Replacements in a minibinder against a bacterial glyoxalase

Target, a bacterial glyoxalase: MPFTFVCIDHVQLAMPPGQESRAVAFYRDVLGMEHVPKPEPLASRGGAWFRAGAVAVHLGAEHDFRPARKAHPGLVVKGIEDIAATLEAAGHAVRWSDELPEVRRFHTDDPFGNRIEIIDGG

Starting minibinder: SERLEFKSSGIVERNGKAYEYIAYYDRVEKETYRLSRPLPNPNPTEEDKEAAFQEALAILLEVVRSR

Folding the sequences together gives this model.
């Protein structure tokens, strides 16, 4: 029997242990994502989960955390100018790229230095 | 500087609040960085604008240094 990819269930990122409030301040309070509870077996491990529609971001607590230099999720967002302005106003730098002029996109960093790419979804 | 090229700055309003924005081009990453900081009122003094500009620039420089 053949198989078929369906979708990405979530993006797994990491964060320093014990800094869940900083994750909430960014993903919920700035980006407007819902802070969803972790399943009971996983709740004791720290970290935080966030969702907005089909987009799910999981941050796992990682001792000696260091952000990746290149690896990052690309998230398609409707209202790219609004999310950019929201990030800017909250004191997060927004890095616009002109290399692919057909589609607007930018990078930013979460509080832990995880690179996040936002792509214009109209 | 050699890496960053100043592009623009100015006042923008969002949800009834005023901000000083800055924009710099990063020649290494080939990206335009944009950042803003709040102003104390819609008719800011030159001192208010300079303080917000310097605050935004300090954040931007830290972002560049960490990359």

All structures and outcomes here come from computed predictions, and none reflects a measured affinity.

Round 1. Replacing Y33F and S36T in the binder is computed to be unfavorable relative to the starting design, the first reference. In the binder's third strand, F33 keeps the tyrosine's contact with target R95 and adds S97 and H107. S36 hydrogen-bonded to the backbone of target E88, whereas T36 bonds to E88, W96 and the V94 backbone. However, the binder shifts: its R14 trades a contact with target A85 and a hydrogen bond to T86 for salt bridges with E81 and E88, and its Y19 leaves target A89. Losing that grip on the target helix may outweigh the gains.

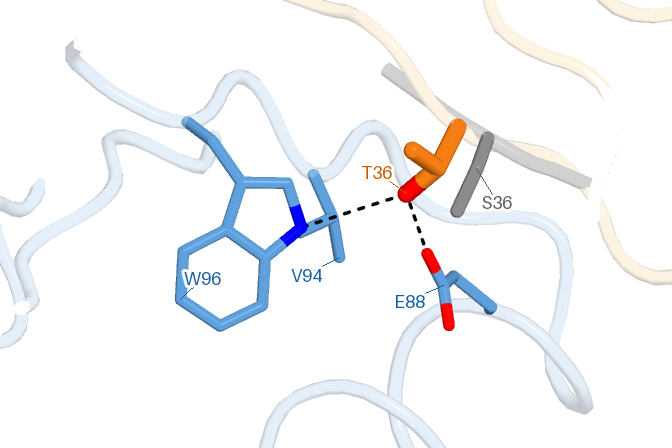
S36T with target E88, V94 and W96, the old binder overlaid on the new pose; in close-ups, old side chains are gray, new ones orange and target residues blue. Each close-up shows one of several predicted models, with close polar atoms joined by dashes; the text follows the consensus of the predictions, so the two can differ.

Round 2. With R37P and R67E, the modelled interaction gets much weaker, and no reliable binding arrangement emerges. Binder R37 only grazed target residues 88 to 91, while the terminal R67 lay against target R95, close to the positive charges of both R95 and R115. Glutamate looks like a better electrostatic match, but proline removes a backbone NH and could distort the third strand, masking any benefit.

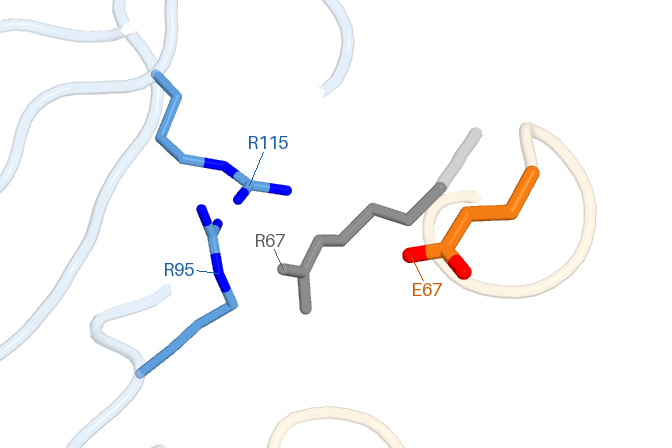
R67E near target R95 and R115, overlaid on the reference pose.

Round 3. The pair Y33E and S36A is predicted to be strongly deleterious, leaving the binder's placement uncertain. Binder Y33 rested against target R95, and S36 bonded to the target's E88 backbone. Glutamate offers R95 an opposite charge but lacks the flat ring that can lie along an arginine, and alanine removes a hydroxyl. This round alone cannot say which matters.

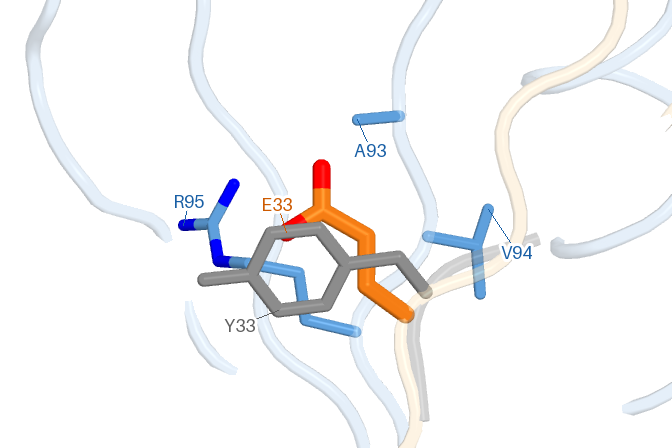
Y33E beside target A93, V94 and R95.

Round 4. R14L with R37Q is expected to hurt badly. R14, in the binder's first strand, lay against target A85 and T86 and hydrogen-bonded to T86. Leucine cannot make that bond and only skims A85, T86 and A89. Binder Q37 merely brushes target G91, and binder L35 loosens from G91 and H92. The helix and its following loop both seem less well held.

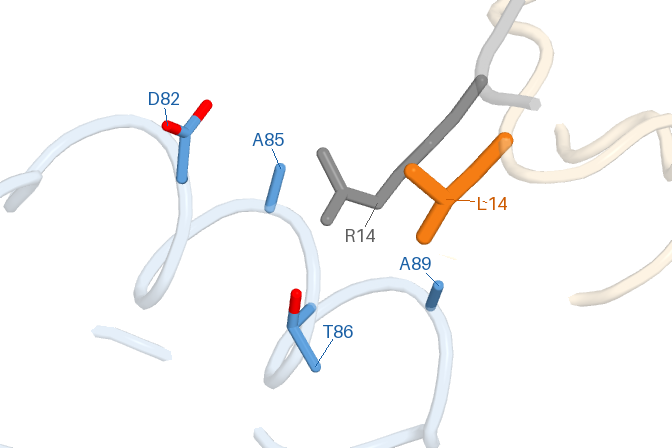
R14L facing target D82, A85, T86 and A89.

Round 5. R34V and R67W together are computed to be highly unfavorable, with no dependable model of the complex. Binder R34 formed a salt bridge with target E88 and paired its backbone with V94. Valine suits a strand but cannot replace the charge, a plausible cause of the decline. Tryptophan at binder position 67 removes the repulsion from target R95 and R115, though it adds bulk.

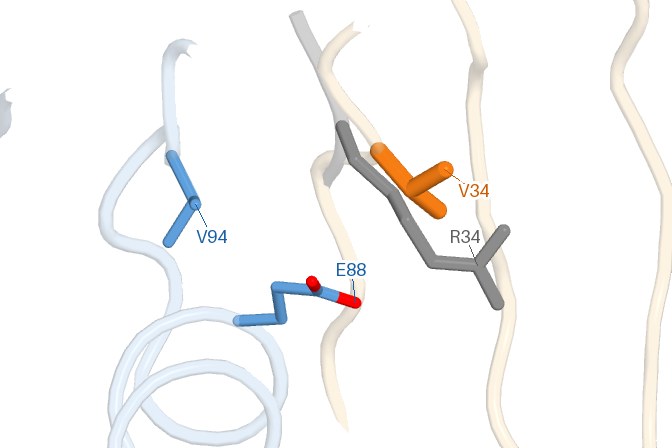
R34V near target E88 and V94, overlaid on the reference pose.

Round 6. Under Y19L and Y33F, predicted binding weakens sharply and the binder has no well-defined position. Y19, in the binder's second strand, covered target A89, and Y33 met target R95. Since F33 still allowed a defined complex in round 1, suspicion falls on leucine, which may be too short to cover A89, although the two replacements could act jointly.

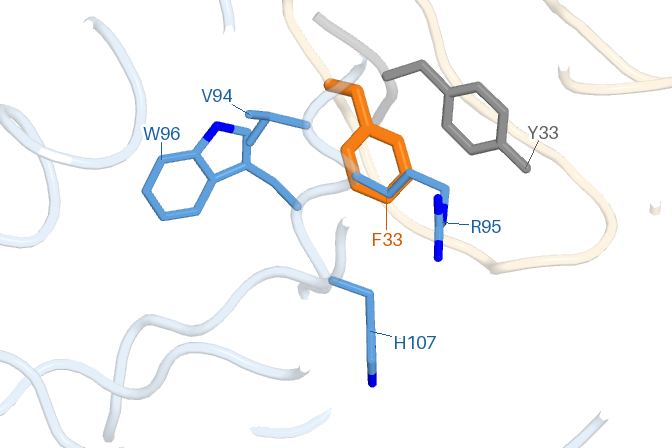
Y33F near target R95, W96 and H107, overlaid on the reference pose.

Round 7. Combining R14H with S36A is predicted to be beneficial. Binder H14 gives up the hydrogen bond to target T86 but sits against A85, T86 and now A89. A compact, polar ring may fit this helical surface better than arginine or leucine. Binder A36 nestles against target E88 and forms a backbone-to-backbone hydrogen bond with it, while binder L35 eases away from target G91, H92 and A93. Neither replacement can take sole credit, but the tolerance of A36 here points toward Y33E as the trouble in round 3. This design becomes the reference.

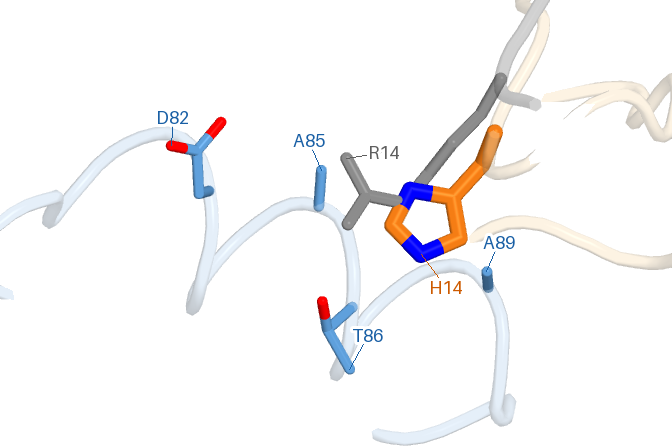
R14H facing target D82, A85, T86 and A89.

Round 8. Y19R plus R34G makes the modelled interaction far weaker, and the complex cannot be placed with confidence. The binder loses both its ring over target A89 and the side chain that bridged to target E88. Glycine may also make the third strand more flexible where it pairs with target V94. As in round 5, removing R34 accompanies a large decline.

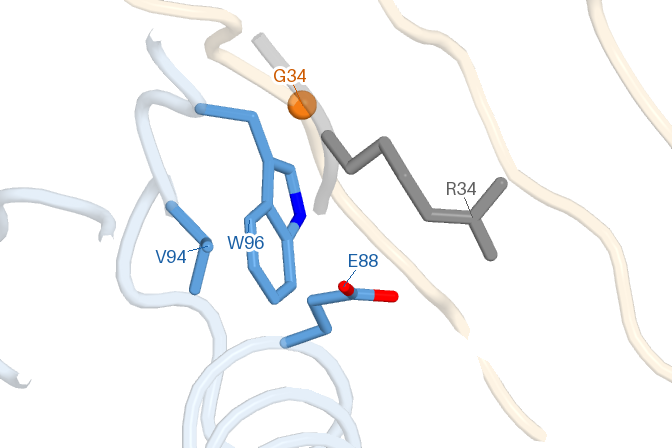
R34G near target E88, V94 and W96, overlaid on the reference pose.

Round 9. Y33L and L35F are expected to hurt considerably, yielding no trustworthy arrangement. Leucine removes the binder's aromatic face from target R95. Binder L35 had only glancing contact with target E88 and residues 91 to 93, and a larger ring might crowd that loop or disturb the binder's own fold.

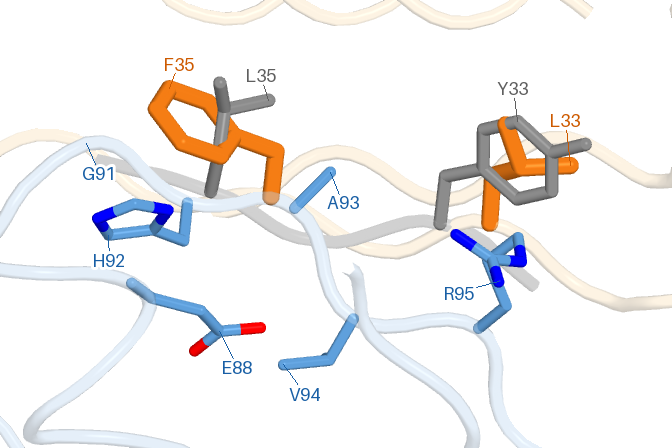
L35F and Y33L beside target E88, G91, H92, A93 and R95.

Round 10. For E31D with Y33F, the computed effect is very unfavorable, and the binding mode becomes uncertain. E31, in the binder's third strand, lay along target R95 and W96 and made a salt bridge with R95. Aspartate keeps the charge but is one carbon shorter, so it may not reach. The hydroxyl of binder Y33, also beside target R95, is lost at the same time, so reach is only one possible explanation.

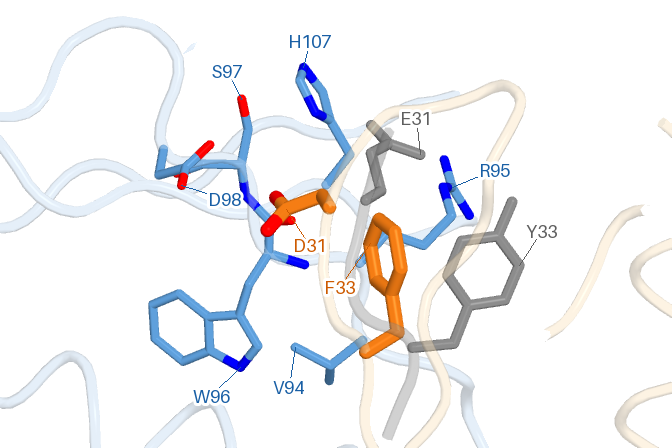
E31D and Y33F near target R95, W96, S97 and H107, overlaid on the reference pose.

Round 11. Y19W and S66P are predicted to be severely deleterious, with no convincing complex. Tryptophan keeps an aromatic ring at the binder position that covered target A89, but it may be too large. Binder S66 had no consistent target contact, yet proline could disrupt the end of its helix, next to the R67 contact with target R95.

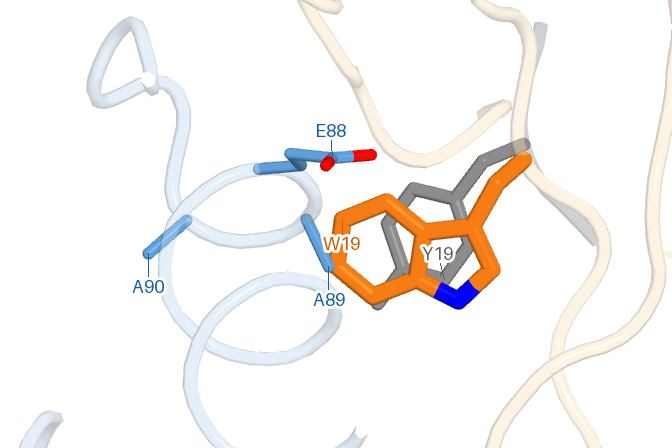
Y19W near target E88, A89 and A90, overlaid on the reference pose.

Round 12. The modelled interaction weakens greatly with R37I and V63A, and the binder finds no clear seat. Binder R37 lightly touched target A89, A90 and G91, while V63, in the binder's helix, rested on target A93. Alanine probably leaves a gap at that small nonpolar contact, though the loss of arginine's length and charge could also contribute.

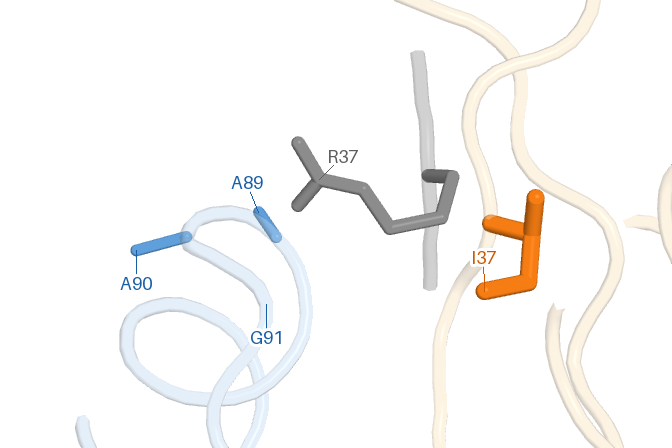
R37I beside target A89, A90 and G91.

Round 13. Y33F with A36T is computed to be markedly unfavorable, giving no reliable placement. Binder Y33 met target R95, and A36 sat close against target E88, where a branched threonine may interfere with the backbone hydrogen bond. The same F33 and T36 gave a shifted complex in round 1. The only difference here is H14 in place of R14, so the arginine's salt bridges may have supported that alternative arrangement.

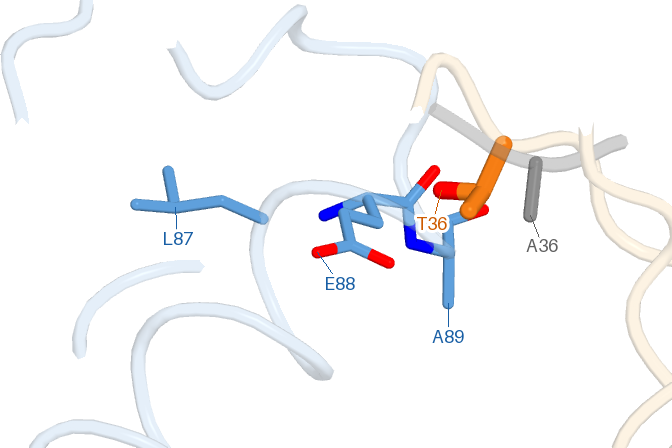
A36T near target L87, E88 and A89, overlaid on the reference pose.

Round 14. R65A together with S66R is expected to help. Neither original residue, at the end of the binder's helix, made lasting contact with the target. A65 still makes none, but R66 reaches target D109 and forms a salt bridge. Binder A36 loses some contact with target E88 while keeping its backbone bond. The new charge pair is the likeliest source of the gain, although alanine may also steady the helix. Both replacements enter the reference.

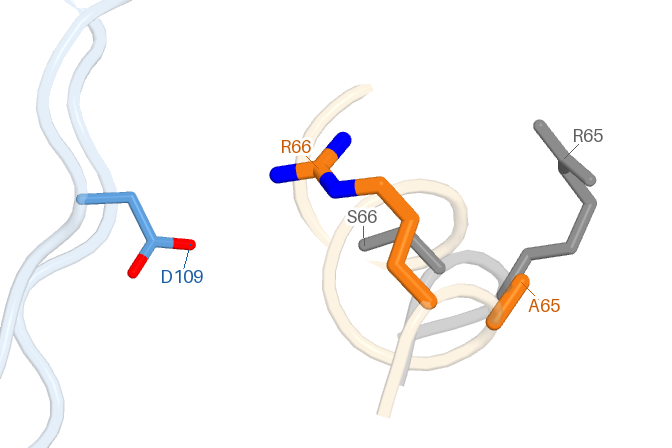
S66R and R65A with target D109.

Round 15. With E13M and P42L, the modelled interaction gets weaker. Neither binder position, in the first strand and a loop respectively, contacts the target consistently before or after. Elsewhere, binder K30 gains a contact with target E99, but the salt bridge from binder R66 to target D109 disappears. That loss fits the decline, though the contacts do not explain how these replacements cause it.

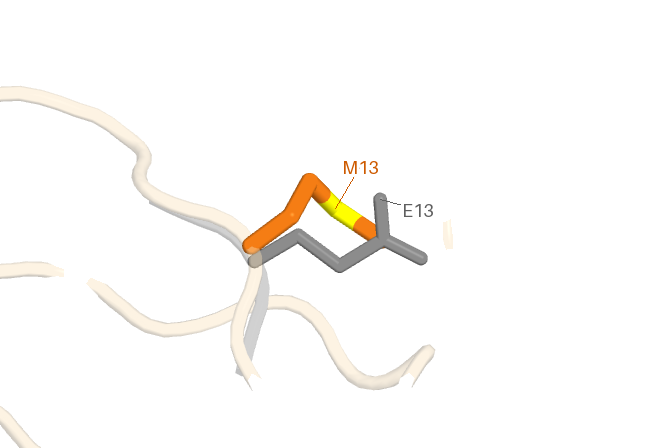
E13M, with no target residue near enough to draw.

Round 16. L57F and R67Q are predicted to be strongly deleterious, and the binder's position is left unresolved. L57, in the binder's helix, had no regular target contact, so phenylalanine may act by disturbing the fold. Glutamine removes the positive charge that binder R67 held near target R95 and R115, but may also lose its close contact with R95. All three substitutes for R67 accompany large declines, though none is tested alone.

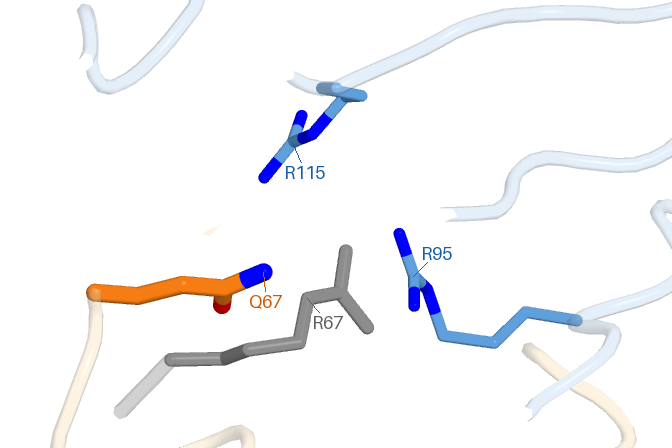
R67Q near target R95 and R115, overlaid on the reference pose.

The best design is the reference from round 14, carrying R14H, S36A, R65A and S66R. Its interface is modelled with confidence, and its predicted binding is far better than that of the start.

Final minibinder: SERLEFKSSGIVEHNGKAYEYIAYYDRVEKETYRLARPLPNPNPTEEDKEAAFQEALAILLEVVARR

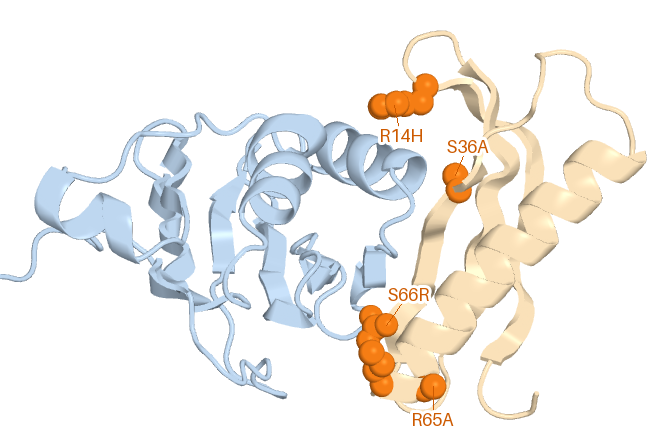
The final complex, with the target pale blue, the binder pale orange and side chains that differ from the start as orange spheres.

The predictions favor a binder whose third strand makes backbone hydrogen bonds with the target: binder T32 with target W96, R34 with V94, and a small A36 with E88. They favor long, charged side chains for three salt bridges: binder E31 to target R95, R34 to E88, and R66 to D109. Rings suit the flanking surfaces, with binder H14 over target A85, T86 and A89, Y19 over A89, and Y33 against R95. Binder V63 supplies a nonpolar contact with target A93, and R37 rests on target G91.

The same predictions argue against shortening or neutralizing the salt-bridge partners, replacing either tyrosine, adding bulk at binder positions 35 and 36, or introducing proline near the interface. They give no support for removing binder R67, despite its positive neighbors on the target. Because every round changes two residues, these preferences are inferences from pairs of replacements.